Biochemist: A histidine sits in a loop at the binding site of our target, the PTS sugar transporter subunit IIA from Aerococcus.

The target sequence is MSHTDTSLINFENVYISQAETSEQVLIEIGQQLEQKGLVKEAFIDNILERERNYPTGLDLQVVNPKYGNIAVPHTEGEFVNTTQIIPVKLLQPVSFNNMIQPKMSLEVSILFMILNNDPEEQSQILAQIMDFINNLDEDEAIKMFESTTKELFYQIIEGKL

The starting minibinder, 63 residues long, is MTREEYKEIYELIYEFFKEAANMTKEEIRERIKELVEELKEKGFDELDFEYLYEPLLYWILSP

Modelled complex:
């Protein structure tokens, strides 16, 4: 059957994590994605290396001071078998470095991991994530950053990404 | 950097990604050069060319 589903978010691939470090959460989720066949064996080592060299944290308090911060970890399409966004809610703040100030750290509460095996789509997917954040209703955004279940987290995101 | 400076850079990056969706790789490369020059003209000395140019280019065009 063709790939006519345009949704980038699948409920089965929304995660809640108790990880304490960026390395822990990327390994934890990478292992789940590998088990499901969404990524290749080398994915974990490569996304860890890429995050170290090109951090993906974003300070969203410049959008709204009530928001938490996010990161958008990703790696090269040769390590990925699909195109989708993997939302991860962190139950405690986890340190990622700032994309704009790579030597500075941010306390991150949500990841939008990008899986993309189509090189023409990379900027479009990130623009969609930033557009979602910039246009999300404030009350819904606060609920998203405060969510602790995958059902509520997914409910806020679905249909908007 | 100040919060206002961060926000300005954040907005420039957001607009860049929206534009990049409709560009070839060569157009993207040239646009990144323009973005870096714009930031230099605004006095963002802490954002030297390697610090911003290399990560943005690698980040967007690597996959």
């Amino acid at each position: 059957m063709s790939h006519t589903d345009t949704s980038l978010i699948n409920f089965e691939n929304v995660y809640i994590s108790q990880a304490e470090t960026s390395e822990q959460v990327l390994i934890e989720i990478g292992q789940q994605l590998e088990q499901k066949g969404l990524v290749k064996e080398a994915f974990i080592d490569n996304i860890l290396e890429r995050e170290r060299n090109y951090p993906t944290g974003l300070d969203l308090q410049v959008v709204n001071p009530k928001y938490g911060n996010i990161a958008v970890p990703h790696t090269e399409g040769e390590f990925v078998n699909t195109t989708q966004i993997i939302p991860v809610k962190l139950l405690q703040p986890v340190s990622f470095n700032n994309m704009i100030q790579p030597k500075m750290s941010l306390e991150v509460s949500i990841l939008f991991m990008i899986l993309n095996n189509d090189p023409e789509e990379q900027s479009q997917i990130l623009a969609q994530i930033m557009d979602f954040i910039n246009n999300l209703d404030e009350d819904e955004a606060i609920k998203m950053f405060e969510s602790t279940t995958k059902e509520l987290f997914y409910q806020i995101i679905e249909g908007k990404l | 950097m100040t919060r206002e400076e961060y926000k300005e850079i954040y907005e420039l990056i957001y607009e860049f990604f929206k534009e990049a969706a409709n560009m070839t790789k060569e157009e993207i490369r040239e646009r990144i050069k323009e973005l870096v020059e714009e930031l230099k003209e605004k006095g963002f000395d802490e954002l030297d060319f390697e610090y911003l140019y290399e990560p943005l280019l690698y980040w967007i065009l690597s996959p």

Structural biologist: Every structure and binding change here is a computed prediction, not a measurement. Each candidate carries mutations in the binder and is compared with the parent, the best design so far.

Biochemist: Take Y14E/L47R. Tyr14 lies against target Met130, Asp131 and Asn134, hydrogen-bonding to Asp131; Leu47 has no stable contact.

Structural biologist: Computed binding goes down sharply. The binder shifts, and Glu14 keeps Met130 and bonds to Asn134 but leaves Asp131. A carboxylate probably sits badly beside that aspartate, though Arg47, still without a partner, may contribute.

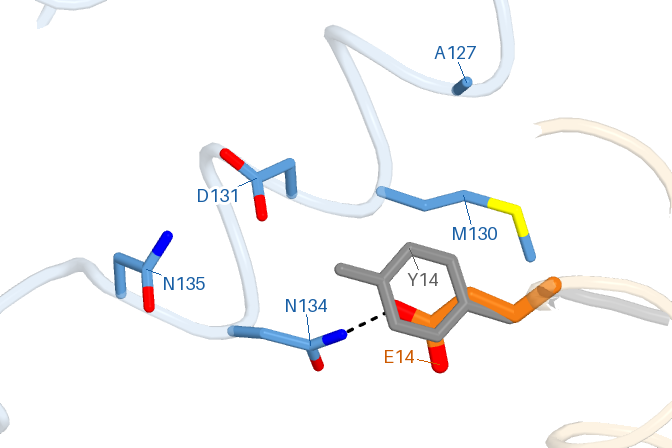
Y14E near target Met130, Asp131 and Asn134, with the old side chain gray, the new orange and target residues blue. In every panel, a dashed line is a polar contact in that particular model; only those that persist from model to model count as bonds in the text.

Biochemist: What about Y10D/F17L/Y58L? Tyr10 touches target Leu58, Leu60, Val63 and Met130; Phe17 meets target Leu126 and Met130; Tyr58 rests on target Tyr54.

Structural biologist: It is a far poorer predicted binder, with no reliable placement. Removing these rings plausibly strips away too much nonpolar surface.

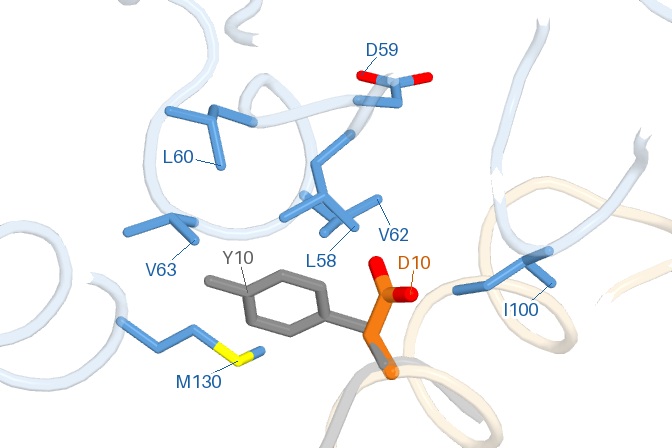
Y10D overlaid on the parent's pose, near target Leu58, Leu60 and Met130.

Biochemist: And R3E/P63E? Arg3 forms a salt bridge with target Asp59, while Pro63 grazes target Glu76 and Gly77.

Structural biologist: Predicted binding is about the same, so the parent stays. Glu3 only brushes target Val62, and Glu63 remains peripheral. The salt bridge appears dispensable.

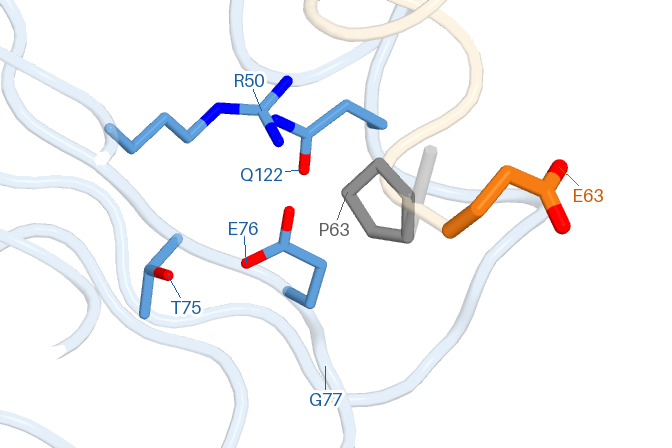
P63E beside target Glu76 and Gly77.

Biochemist: R3Y/A21M/Y58F changes that arginine, Ala21 against target Gln124, and Tyr58, whose backbone bonds to target Arg50.

Structural biologist: The modelled interface deteriorates. Tyr3 bonds to the backbone of target Gln61, Met21 adds target Ala127, and Phe58 meets target Arg50, His74 and Glu76. Losing the Arg50 bond, and binder Tyr6's bond to target Asn98, may outweigh those gains.

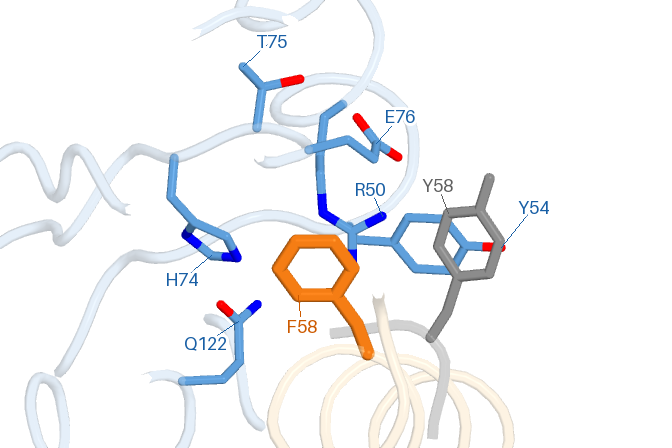
Y58F among target Arg50, Tyr54, His74 and Glu76.

Biochemist: How does Y6E/Y10W fare? Tyr6 bonds to target Asp59's backbone and Asn98, and touches target Val62 and Ile100. Tyr10 bonds to target Asn134.

Structural biologist: It is predicted to bind worse. Trp10 keeps the hydrophobic patch without that bond, while Glu6 approaches Asp59, suggesting charge repulsion on top of lost packing.

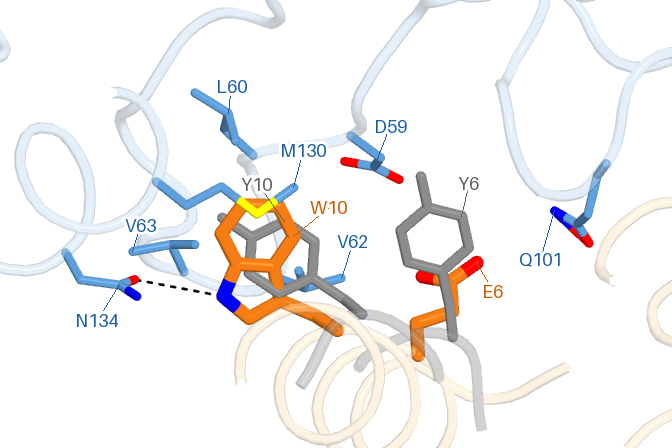
Y6E/Y10W near target Asp59, Val62 and Met130.

Biochemist: Y6Q/A20H/E54W also replaces Tyr6, plus Ala20 and Glu54, which skim target Ser123 and Tyr54 respectively.

Structural biologist: Computed binding goes down. Gln6 makes only glancing contacts, His20 leans on Ser123, and Trp54 finds no steady partner. Glutamine is neutral, so lost packing may matter even without repulsion.

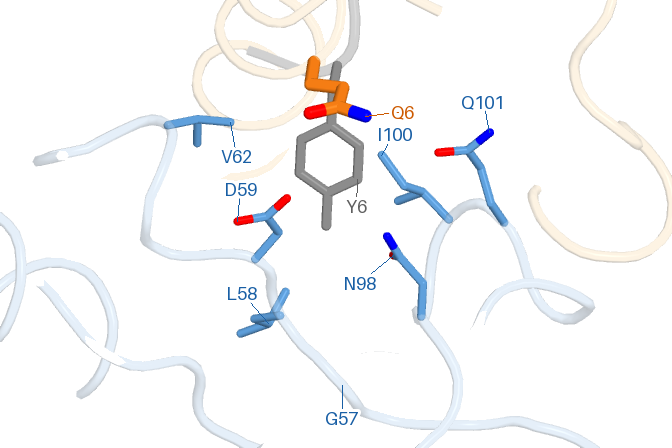
Y6Q near target Asp59, Asn98 and Ile100.

Biochemist: Then R3K/Y6E, where both original residues engage target Asp59?

Structural biologist: That candidate is a poorer predicted binder. Lys3 disengages and Glu6 merely grazes target Gln101. Since losing Arg3 seems tolerable, position 6 is the likelier cause.

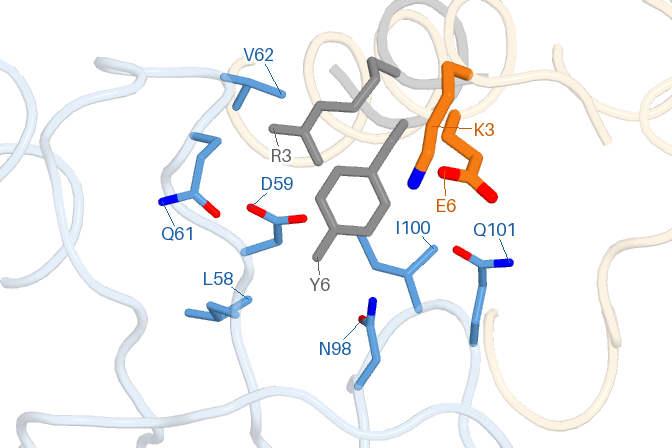
R3K/Y6E near target Asp59, Val62 and Gln101.

Biochemist: Consider A21H/P63Y, at the alanine on target Gln124 and the proline near target Glu76.

Structural biologist: Computed binding holds level, and the parent is kept. His21's backbone bonds to target Ser123, and Tyr63 reaches target Pro119 and Gln122, but binder Phe17 loses target Met130. These changes may cancel.

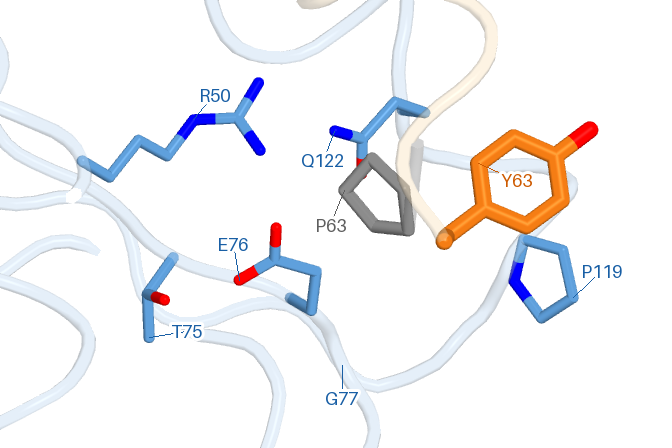
P63Y near target Glu76, Pro119 and Gln122.

Biochemist: What of K7V/Y51V/W59S? Lys7 touches target Val62, Tyr51 touches target Pro102, and Trp59 nestles among target Thr56, Val72, His74, Met99 and Leu126.

Structural biologist: It is predicted to bind worse. Val7 retains Val62, but Val51 loses contact and Ser59 scarcely reaches the target. Serine is probably too small and polar for that pocket.

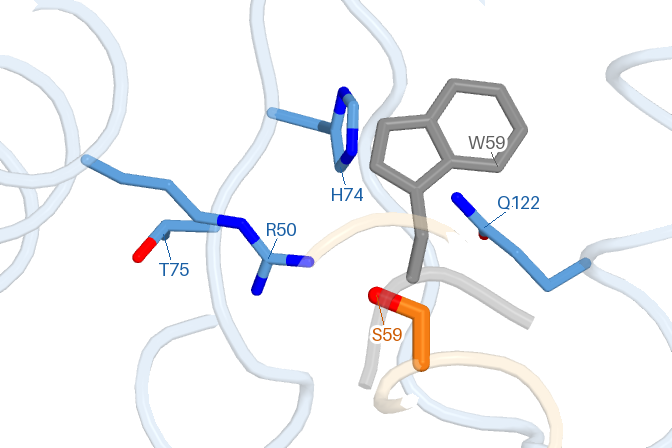
W59S near target His74 and Gln122, with the parent overlaid on the new pose.

Biochemist: Y6I/W59I puts isoleucine in that pocket and in place of the tyrosine on target Asp59 and Ile100.

Structural biologist: Computed binding goes down steeply, leaving no dependable pose to inspect. Hydrophobicity alone seems insufficient; a short, branched side chain may fit either site poorly.

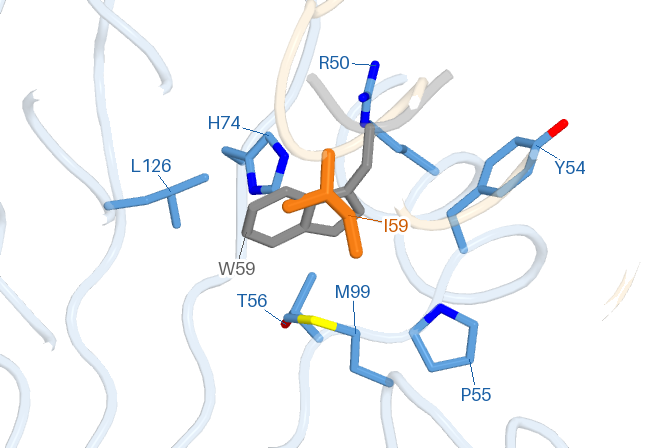
W59I near target Thr56, His74, Met99 and Leu126.

Biochemist: And Y14H/W59M/S62P? Tyr14 bonds to target Asp131, Trp59 occupies the pocket, and Ser62 brushes target Arg50 and Glu76.

Structural biologist: The modelled interface improves, and this becomes the parent. His14 bonds to target Asp131 and Asn134, and binder Lys18 gains a salt bridge to Asp131. Met59 keeps most pocket contacts while its backbone bonds to target His74 and Gln122; Pro62 stays marginal. Flexible methionine may fit where isoleucine cannot, although no mutation is isolated.

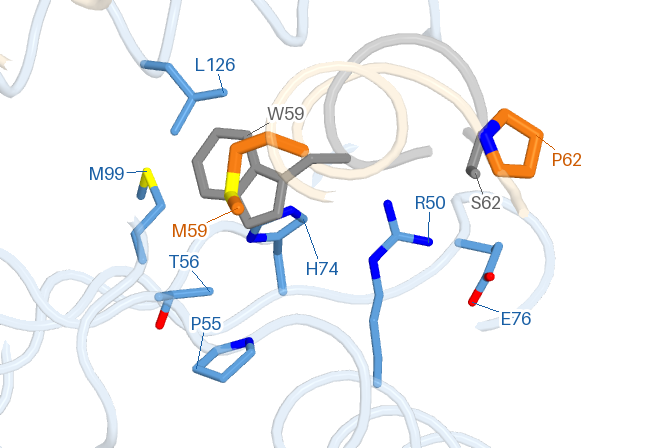
W59M/S62P near target Arg50, His74, Met99 and Leu126.

Biochemist: On that parent, what does A20L/E54A do to the light contacts with target Ser123 and Tyr54?

Structural biologist: It gives a much poorer predicted binder. Leu20 and Ala54 settle against those residues, but binder Met59 loses target Thr56 and binder Ile60 loses Ser123. Leucine may crowd its neighbours, though the contacts hardly explain so large a drop.

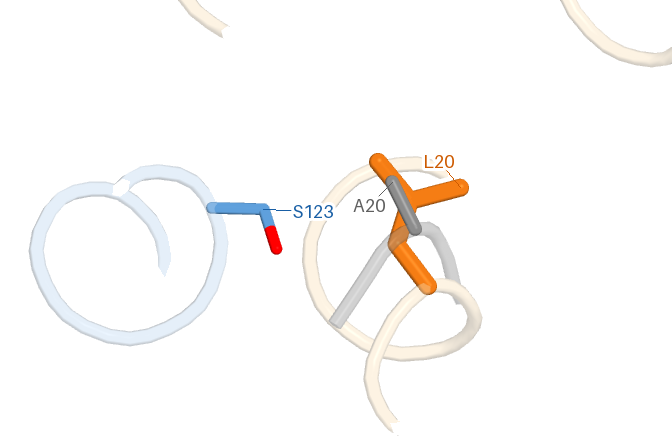
A20L beside target Ser123.

Biochemist: In M1A/A20G/L61R, Met1 starts on target Ile100 and Gln101, Ala20 near target Ser123, and Leu61 with its backbone bonded to target Arg50.

Structural biologist: This is predicted to bind far worse and cannot be placed with confidence. Glycine might destabilize the first helix, but that is conjecture.

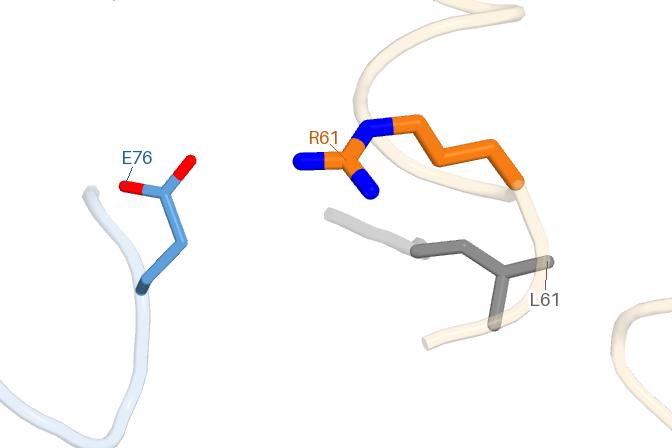
L61R overlaid on the parent's pose, near target Glu76.

Biochemist: M1N/Y6H/F17V changes Met1 and Tyr6, both on target Ile100, and Phe17, on target Leu126, Ala127 and Met130.

Structural biologist: The modelled interface deteriorates. Asn1 detaches and His6 barely engages. Val17 keeps the same partners, perhaps covering them less fully, and binder Met59 loses target Thr56 and His74.

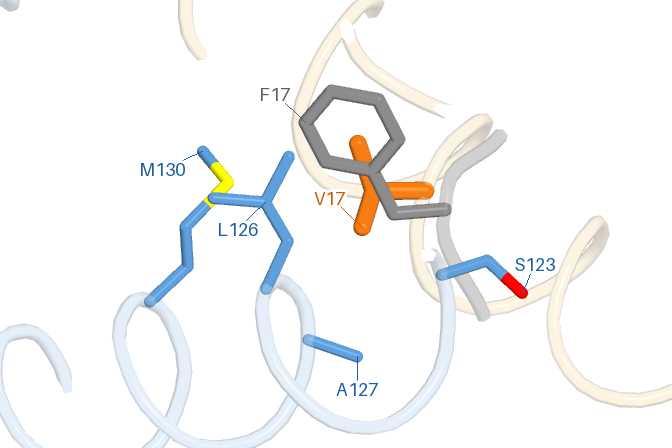
F17V facing target Leu126, Ala127 and Met130.

Biochemist: How about Y51H/Y58W? Tyr51 contacts target Pro102 and Lys103; Tyr58 contacts target Arg50 and Tyr54.

Structural biologist: Computed binding goes up, and both mutations carry forward. His51 touches target Ile100 and Pro102. Trp58 spans target Arg50, Tyr54, His74, Thr75 and Glu76, bonding to His74 through backbone and side chain. The indole offers breadth and a hydrogen-bond donor that phenylalanine lacks, a plausible advantage, though His51 may share the credit.

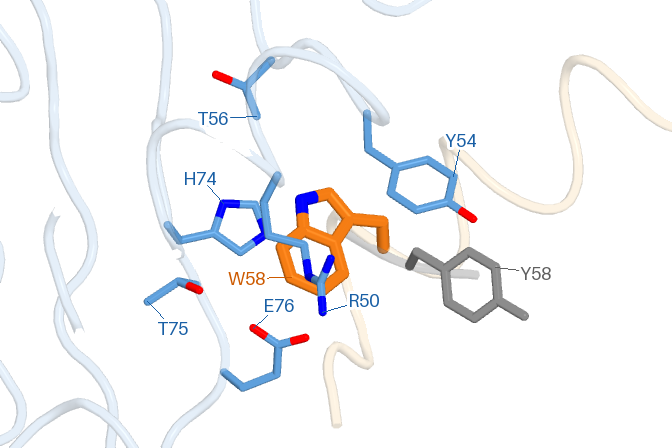
Y58W among target Arg50, Tyr54, His74 and Glu76.

Biochemist: Next is H14F/K18R. In this parent His14 touches only target Met130, and Lys18 touches target Met130 and Asp131.

Structural biologist: It is a better predicted binder and takes over as parent. Phe14 reaches target Leu58, Asp59, Leu60, Val62, Val63 and Met130, while Arg18 adds target Asn134. The pair seems to match a nonpolar ring to the hydrophobic patch and a long polar side chain to its rim.

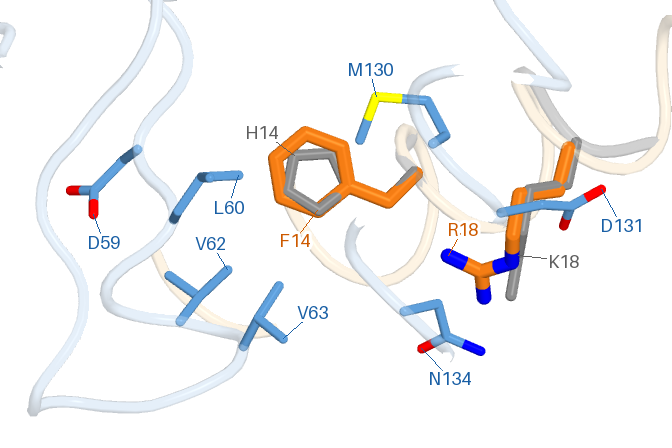
H14F/K18R near target Leu60, Val63, Met130 and Asp131.

Biochemist: And Y6L/Y10W/P55S? Tyr6 bonds to target Asp59 and Asn98, Tyr10 now bonds to target Gly57 and Asn98, and Pro55 skims target Tyr54 and Met99.

Structural biologist: This is predicted to bind better and becomes the parent. Trp10 covers target Leu58, Asp59, Val62, Met99 and Ile100; Leu6 and Ser55 make only light contact. Binder Lys7 and Glu11 gain target Val63. Trp10 covers much of Tyr6's former ground, which may explain why that tyrosine is now replaceable.

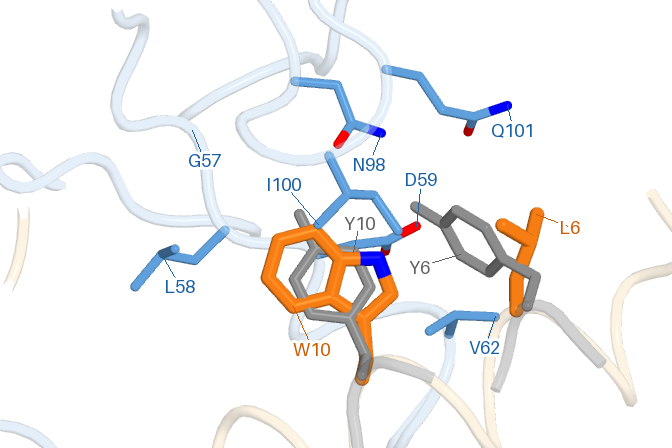
Y6L/Y10W near target Asp59, Val62, Asn98 and Ile100.

Biochemist: What about K25H/S55T? Lys25 forms a salt bridge with target Glu120, and Ser55 grazes target Tyr54 and Met99.

Structural biologist: Predicted binding is essentially unchanged, so the parent stands. His25 trades the salt bridge for a bond to target Pro119's backbone, and Thr55 rests on Met99. Lost contacts with target Val63 may offset any gain.

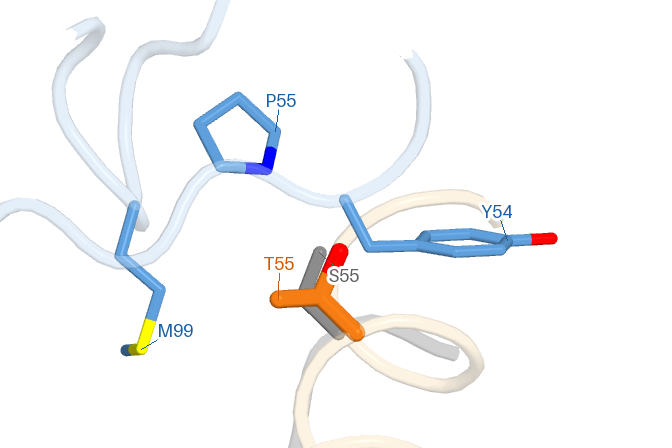
S55T near target Tyr54 and Met99.

Biochemist: Which design comes out best overall?

Structural biologist: The one carrying Y6L/Y10W/Y14F/K18R/Y51H/P55S/Y58W/W59M/S62P. It is predicted to bind far better than the start, with a confidently modelled interface.

Its sequence is MTREELKEIWELIFEFFREAANMTKEEIRERIKELVEELKEKGFDELDFEHLYESLLWMILPP

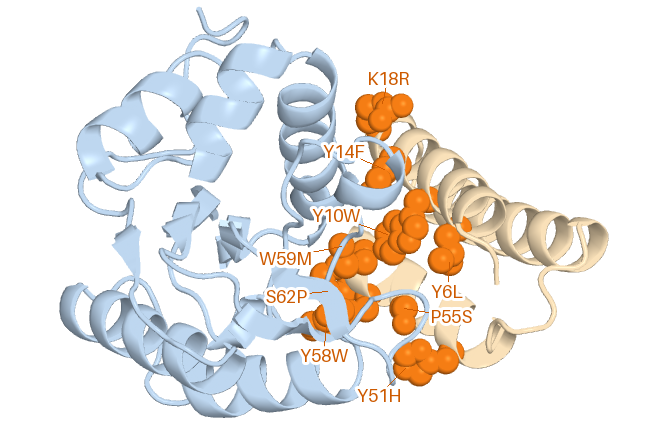
The final complex, with the target pale blue, the binder pale orange and side chains that differ from the start as orange spheres.

Biochemist: So what does this target want from a binder?

Structural biologist: The predictions favor aromatic residues along the binder's first helix, with Trp10, Phe14 and Phe17 covering target Leu58, Leu60, Val62, Val63, Met99, Ile100, Leu126 and Met130. Binder Arg18 suits the polar rim at target Asp131 and Asn134. On the third helix, they favor a broad, hydrogen-bonding Trp58 against target His74, and a long, flexible, nonpolar Met59 in the adjoining pocket.

They disfavor acidic residues at binder positions 6, 10 and 14, short side chains at 59, and removing Tyr6 unless another ring covers its site. Binder Phe17, Ala20 and Glu54 look safest unchanged, while positions 3 and 63 seem tolerant. Because the mutations come in groups, each of these preferences is an inference.